Engineer: A tryptophan on a helix sits amid the site on our target, an RxLR effector protein from Phytophthora parasitica.

The target sequence is: MRKRSYVRQKQQILQEFVTKAEEYRLNKWLTNGETTYDVWTKLKLEDIPIDELNQFPAFKTYVKYAQQFDDDAYRNWRAYDHPQMVGNSEKEMSVKLWLWAEHKRPDEYVRMALGLER

The starting nanobody is: QVQLQESGGGLVQPGGSLRLSCAASGSESQLSFLGWYRQPPGKQREWVATITDNGFKVYADSVKGRFAISRDNAKNTVYLQMNDLKPEDTAVYYCNAFKNTQLSWGQGTQVTVSS

A model of the two together, with the target as the first chain:
Amino acid sequence: MRKRSYVRQKQQILQEFVTKAEEYRLNKWLTNGETTYDVWTKLKLEDIPIDELNQFPAFKTYVKYAQQFDDDAYRNWRAYDHPQMVGNSEKEMSVKLWLWAEHKRPDEYVRMALGLER
Amino acid sequence: QVQLQESGGGLVQPGGSLRLSCAASGSESQLSFLGWYRQPPGKQREWVATITDNGFKVYADSVKGRFAISRDNAKNTVYLQMNDLKPEDTAVYYCNAFKNTQLSWGQGTQVTVSS
């Protein structure tokens, strides 16, 4: 009993450390103005096949960041001039389309975020 | 769980046309995202086109002006009209859906563009 309790306590402490480290990293990226494409590149996701992305913890980190970035950009999107939502990767862009659909973003917002007219 | 079934692939000459269909089942409501991807021989799967539940359409540069995505919400089906087909369009075409944090792929349909 004491040995099992000790193991569970160590596992809980380790999980809290990983969670806080991830939160710190996401906050730092957001504060530094990193685009979703910057983070995609930092996490080395471009070379991973699109049908395999869900297997990688780095992709989960990207999704959390992209959601936070998008929530921040969306808050006053009609009032702000320059959300930088599109990078140089059609693969990353197609993932953003998944996230915008999940968040129910209006077509006008998606057009603006993609740099498309109207 | 959403299940996707592609159909309409085949062999066609350059300059020809094909219409692909993707029927979705296992969902009670309209899918919020439907897209087409393709996997050319020896290459990774690449994005082709997306249609949202509001009918907004986005295309990859390589197919813009030649392909048209559409959907029939009553049938929960998405279509890809492919015109002016080129040998580089040869691939297995997959449809893709995303709903309630679940990503689904179909089994694929082969499109071969050859003289």

How do they meet?

Analyst: The structures and outcomes here are a model's predictions, plausible but never measured. Numbering is sequential along each chain, without an antibody scheme. That tryptophan, target Trp98, touches binder Phe33, Tyr37 and Leu103. The binder's framework covers target Ile50, Asp51 and the helix around Ser94, while CDR2 reaches target Leu97, Val110 and Leu114.

Engineer: What does p.Phe33Ile + p.Thr50Arg do to the binder?

Analyst: It is expected to hurt greatly. In the parent sequence, Phe33 in CDR1 covers target Leu97, Trp98 and Ala101, and Thr50 in CDR2 meets target Leu97. The candidate has no reliable placement. Losing a ring or adding charge could each disturb this hydrophobic patch.

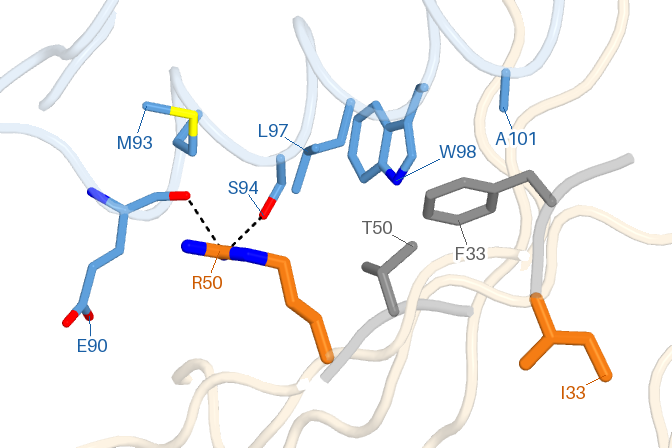
The substitutions p.Phe33Ile + p.Thr50Arg appear with old side chains gray, new ones orange and target residues, including Leu97, Trp98 and Ala101, blue. Dashes in these pictures mark polar contacts in a single prediction; the text follows the consensus of the predictions, so the two can differ.

Engineer: And p.Ser32Trp + p.Asn54Val + p.Phe98His?

Analyst: This is also expected to hurt badly. Binder Ser32 and Asn54 originally graze target Ala101 and Asp107 respectively, while Phe98 in CDR3 rests against target Glu102. No dependable complex emerges, so the cause stays open.

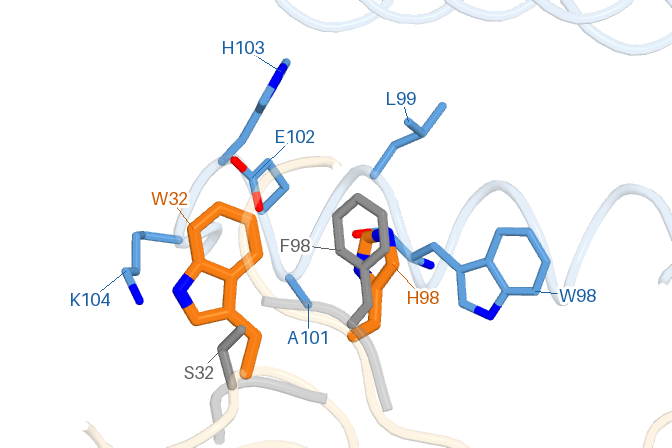
Overlaid on the parent's pose, p.Ser32Trp + p.Phe98His are shown near target Trp98, Ala101 and Glu102.

Engineer: What about p.Thr50Ile + p.Thr52Ser + p.Phe56Tyr?

Analyst: Expect it to hurt severely. The parent's Thr50 touches target Leu97, its Thr52 skims target Asp107, and its Phe56 lies across target Asp107, Val110, Arg111 and Leu114. These modest CDR2 changes leave the binding position uncertain, with no new contacts to explain why.

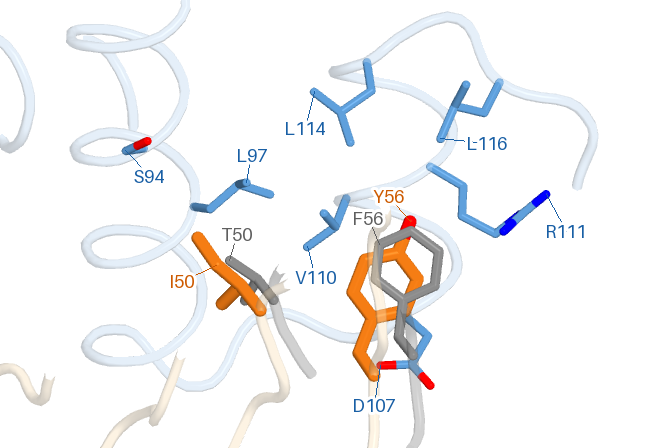
Target Leu97, Val110 and Arg111 are drawn around p.Thr50Ile + p.Phe56Tyr.

Engineer: How does p.Thr50Ile + p.Phe98Trp fare?

Analyst: The pair is expected to hurt substantially. The old side chains meet target Leu97 and Glu102 respectively, but the candidate cannot be placed confidently. Binder Ile50 recurs, which makes it suspect without isolating it.

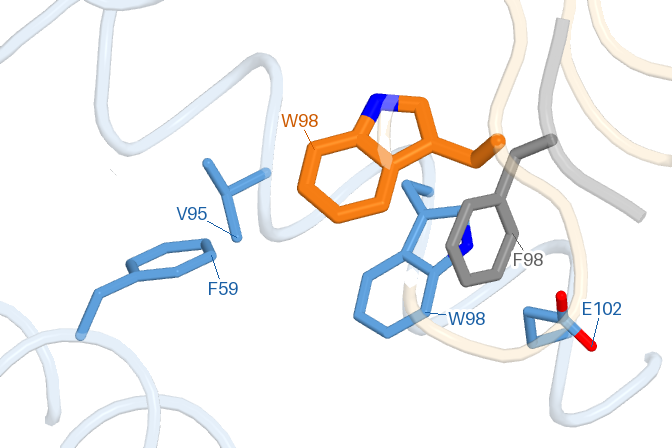
Here p.Phe98Trp appears with target Phe59, Trp98 and Glu102.

Engineer: What of p.Asn96Tyr + p.Leu103Thr, in CDR3?

Analyst: They are expected to hurt heavily. Binder Leu103 originally leans on target Trp98, which binder Asn96 just brushes. No trustworthy arrangement remains. Tyrosine may crowd the indole, while threonine offers it less hydrophobic surface.

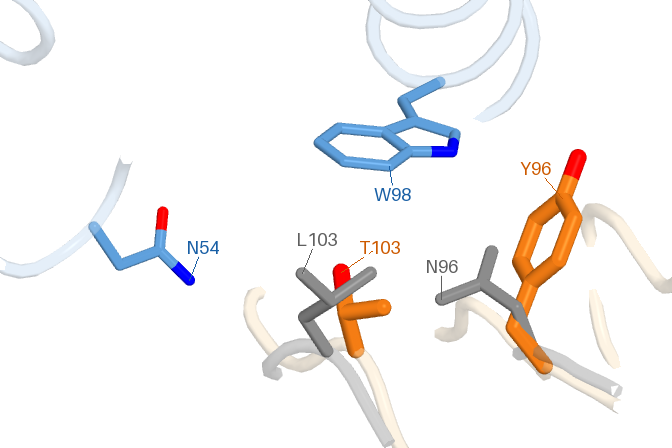
Laid onto the parent's pose, p.Asn96Tyr + p.Leu103Thr are shown with target Asn54 and Trp98.

Engineer: And p.Ser32Leu + p.Thr50Phe?

Analyst: That is expected to hurt. Binder position 32 trades a faint contact with target Ala101 for one with Lys104. Binder Phe50 extends beyond target Leu97 to Trp98 and Ala101, but binder Phe33 loses target Leu97, and framework Gln44 loses its hydrogen bond to the target's Asp47 backbone. The two phenylalanines may compete for space.

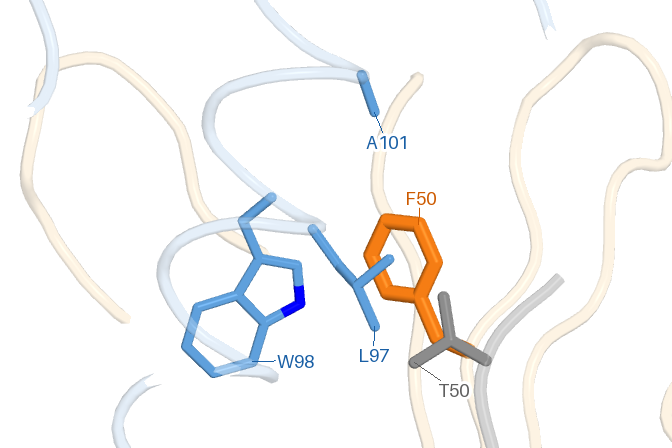
Target Leu97, Trp98 and Ala101 accompany p.Thr50Phe.

Engineer: What happens with p.Ser32Pro + p.Thr52Glu + p.Phe56Glu?

Analyst: It is expected to hurt sharply, leaving no credible docking. Binder positions 52 and 56 both start beside target Asp107, so glutamates might be repelled. The ring over target Val110 and Leu114 also goes, and proline could distort CDR1.

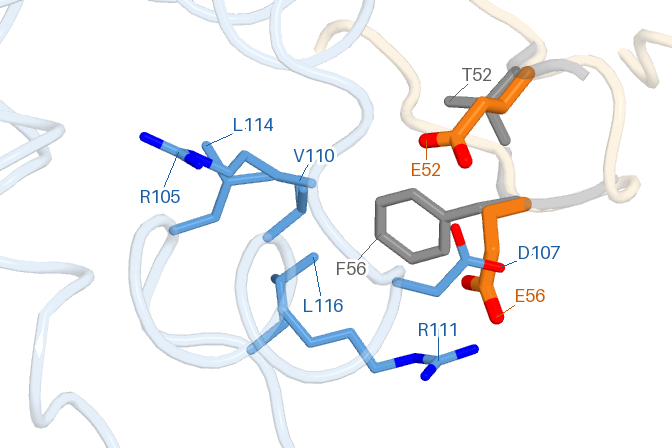
Superposed on the parent's pose, p.Thr52Glu + p.Phe56Glu appear with target Asp107, Val110 and Arg111.

Engineer: How about p.Ser32Arg + p.Thr50Asn?

Analyst: Expect this to hurt greatly. Where serine grazes target Ala101, binder Arg32 presses against target Lys104, probably an unfavorable meeting of positive charges. Binder Asn50 retains target Leu97. Despite new packing elsewhere, framework hydrogen bonds to target Asp47, Lys91 and Trp98 disappear.

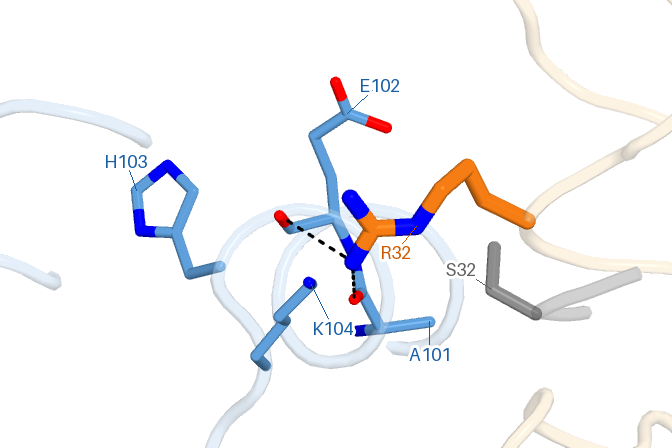
This view shows p.Ser32Arg with target Ala101, Glu102 and Lys104.

Engineer: And p.Phe56Asn + p.Asn96Ile?

Analyst: Together they are expected to hurt badly. Binder Asn56 keeps only target Asp107, giving up Val110, Arg111 and Leu114, and binder Ile96 loses the light touch on target Trp98. The same framework hydrogen bonds vanish, suggesting a shift across the interface.

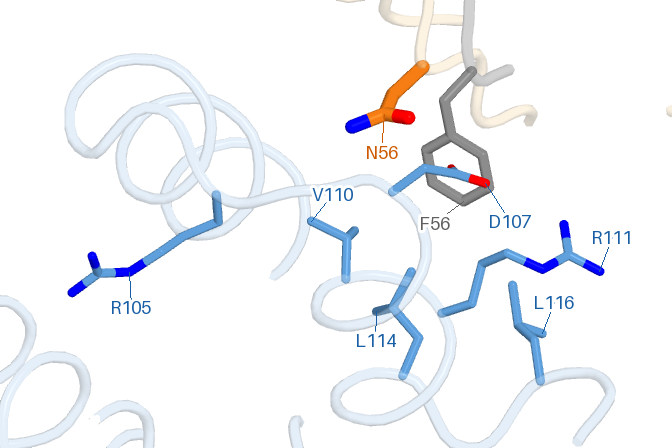
Target Asp107, Val110 and Leu114 are shown around p.Phe56Asn.

Engineer: What does p.Asn54Ser + p.Leu103Ile do?

Analyst: It is expected to help, and this candidate becomes the parent sequence. Binder Ser54 hydrogen-bonds to target Asp107, which asparagine only skims. Binder Ile103 keeps target Trp98, and binder Ser32 settles against target Ala101. A short hydroxyl plausibly suits the carboxylate, though neither substitution is tested alone.

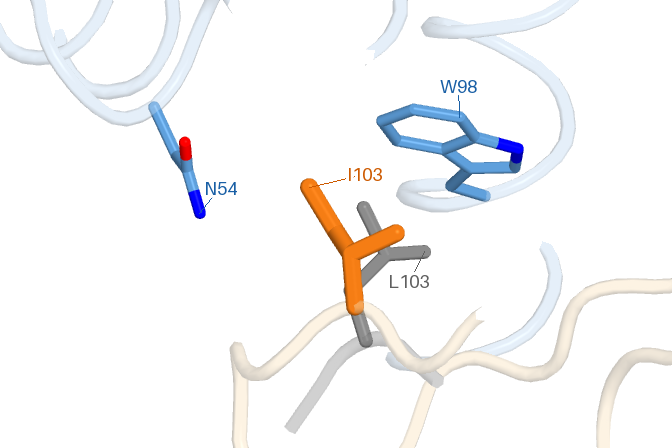
Here p.Leu103Ile is drawn with target Asn54 and Trp98.

Engineer: What about p.Leu31Ile + p.Phe33Ala + p.Phe56Leu?

Analyst: These are expected to help too, and all three join the parent sequence. Binder Ala33 keeps target Trp98 but releases Ala101, which binder Thr52 now covers. Binder Leu56 keeps target Val110 and Arg111, shedding Asp107 and Leu114, while binder position 31 makes no lasting contact either way. Binder Asn96 replaces Tyr37 as hydrogen-bond partner to target Trp98, and binder Ser32 gains target Glu102. Smaller side chains may let the loops settle closer.

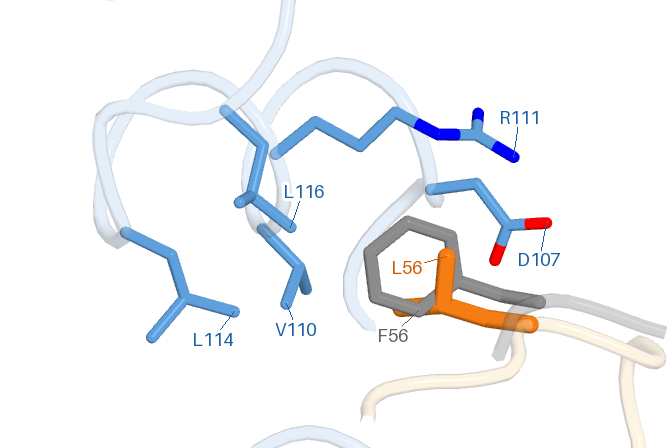
Target Val110, Arg111 and Leu114 appear with p.Phe56Leu.

Engineer: And p.Thr52Val + p.Ser54Tyr + p.Asn100His?

Analyst: This candidate is expected to hurt. Binder Val52 retains target Ala101, and binder His100 retains a backbone hydrogen bond to target Glu102. Binder Tyr54, however, merely brushes target Arg105 and Asp107, so losing serine's hydrogen bond is the likeliest cost.

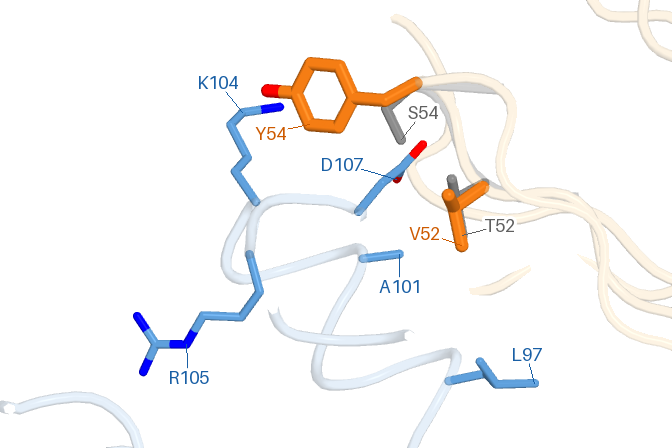
The substitutions p.Thr52Val + p.Ser54Tyr appear with target Ala101, Arg105 and Asp107.

Engineer: How does p.Ser32Tyr + p.Leu56Met + p.Val58Thr compare?

Analyst: Expect it to hurt. Binder Tyr32 reaches target Lys104 but lacks serine's hydrogen bond to target Glu102. Binder Met56 adds target Asp107, while binder Thr58 loses target Leu114. The salt bridge from binder Asp53 to target Lys104 goes, perhaps displaced by tyrosine, as does binder Asn96's hydrogen bond.

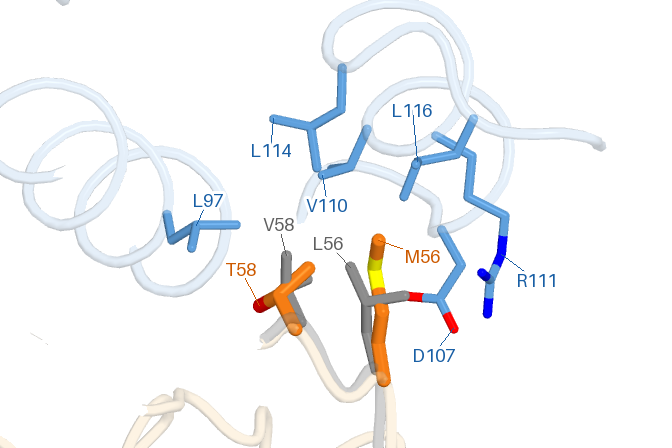
Target Leu97, Val110 and Leu114 are drawn with p.Leu56Met + p.Val58Thr.

Engineer: And p.Ser32Tyr + p.Leu56Glu + p.Asn96Leu?

Analyst: That is expected to hurt severely, with no reliable complex. It removes side chains that hydrogen-bond to target Glu102 and Trp98, and puts charge where leucine meets target Val110. Any of these could contribute.

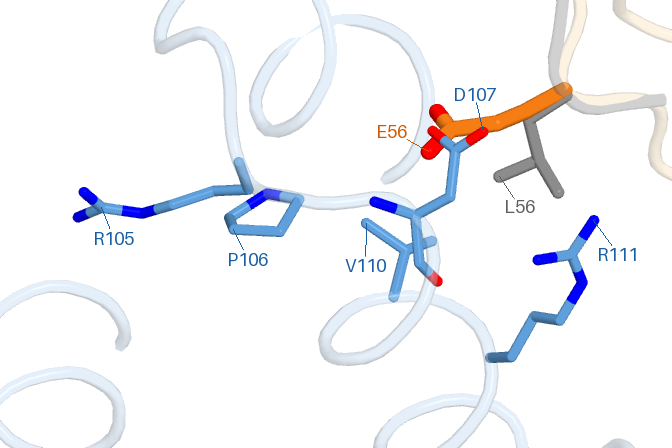
Overlaid on the parent's pose, p.Leu56Glu appears with target Asp107, Val110 and Arg111.

Engineer: What of p.Leu34Glu + p.Val58Ala + p.Ile103Met?

Analyst: It is expected to make little difference, so the parent sequence stays. Binder position 34 has no stable target contact before or after. Binder Met103 meets target Asn54, Phe59 and Trp98, as isoleucine does. Binder Ala58 loses target Leu114 and binder Asn96 loses target Trp98; the contacts do not explain why this is tolerated.

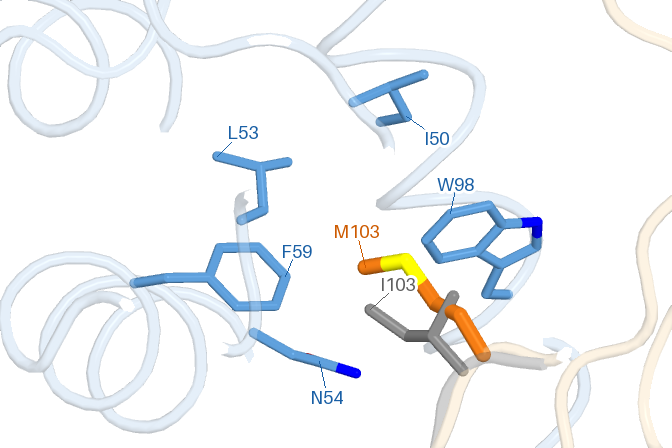
This view shows p.Ile103Met with target Asn54, Phe59 and Trp98.

Engineer: How about p.Leu56Ile + p.Lys99Arg + p.Asn100Asp?

Analyst: The combination is expected to hurt. Binder Ile56 exchanges target Arg111 for Asp107, and binder position 99 still only grazes target Glu102. Binder Asp100 keeps the backbone bond to that glutamate but brings a potentially repulsive charge. Contacts with target Lys91, Ser94 and Leu114 are also lost.

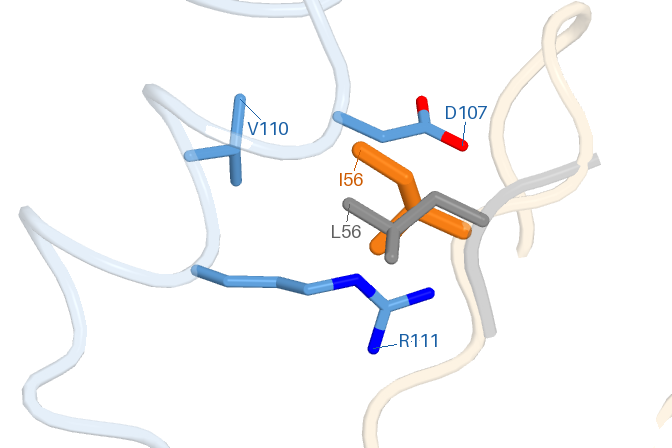
Target Asp107, Val110 and Arg111 accompany p.Leu56Ile.

Engineer: And p.Leu56Tyr + p.Lys99Asp + p.Ile103Leu?

Analyst: These are expected to hurt as well. Binder Tyr56 adds target Asp107, and binder Asp99 stays at the fringe of target Glu102. Binder Leu103 leaves target Phe59 and Trp98 for target Ile50 and a backbone bond to target Asn54. Hydrogen bonds to target Asp47, Glu90 and Trp98 disappear, suggesting a poorer overall fit.

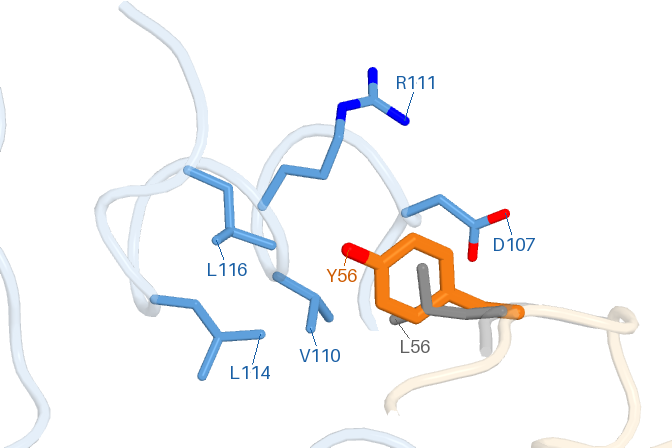
Here p.Leu56Tyr is shown with target Asp107, Val110 and Arg111.

Engineer: Which design is best overall?

Analyst: The one carrying p.Leu31Ile + p.Phe33Ala + p.Asn54Ser + p.Phe56Leu + p.Leu103Ile. Together these are expected to help greatly relative to the start, and the interface is confidently predicted.

Its sequence is: QVQLQESGGGLVQPGGSLRLSCAASGSESQISALGWYRQPPGKQREWVATITDSGLKVYADSVKGRFAISRDNAKNTVYLQMNDLKPEDTAVYYCNAFKNTQISWGQGTQVTVSS

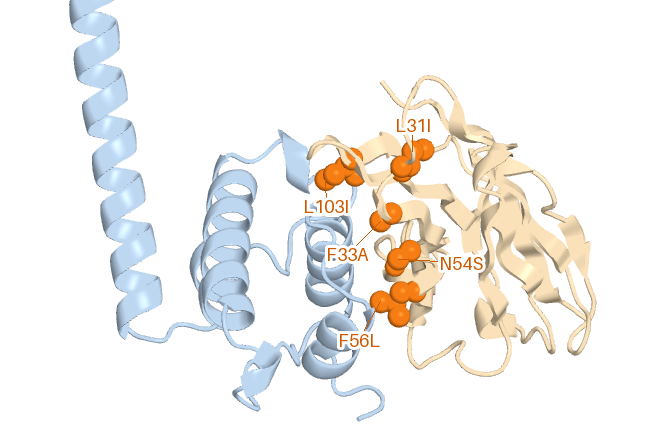
The whole final complex shows the target pale blue, the binder pale orange and side chains that differ from the start as orange spheres.

Engineer: What does this target want from a binder?

Analyst: The predictions favor hydrophobic cover for target Leu97, from binder Trp47, Thr50 and Val58, and for target Trp98, from a small Ala33, aromatic Tyr37 and Phe98, and aliphatic Ile103 on the binder. Framework Gln44, Arg45 and Trp105 hold the target loop from Asp47 to Asp51, and binder Leu56 supplies a medium-sized nonpolar group against target Val110 and Arg111.

Around that core, they favor short polar side chains: binder Ser32 for target Glu102, binder Asp53 for target Lys104, binder Ser54 for target Asp107, and binder Asn96 for target Trp98.

On the binder, they disfavor replacing Thr50, Asn96 or Phe98, adding bulk or positive charge at 32, putting glutamate or asparagine at 56, and placing acids beside the target's own carboxylates. Every candidate combines substitutions, so each single-position preference remains an inference.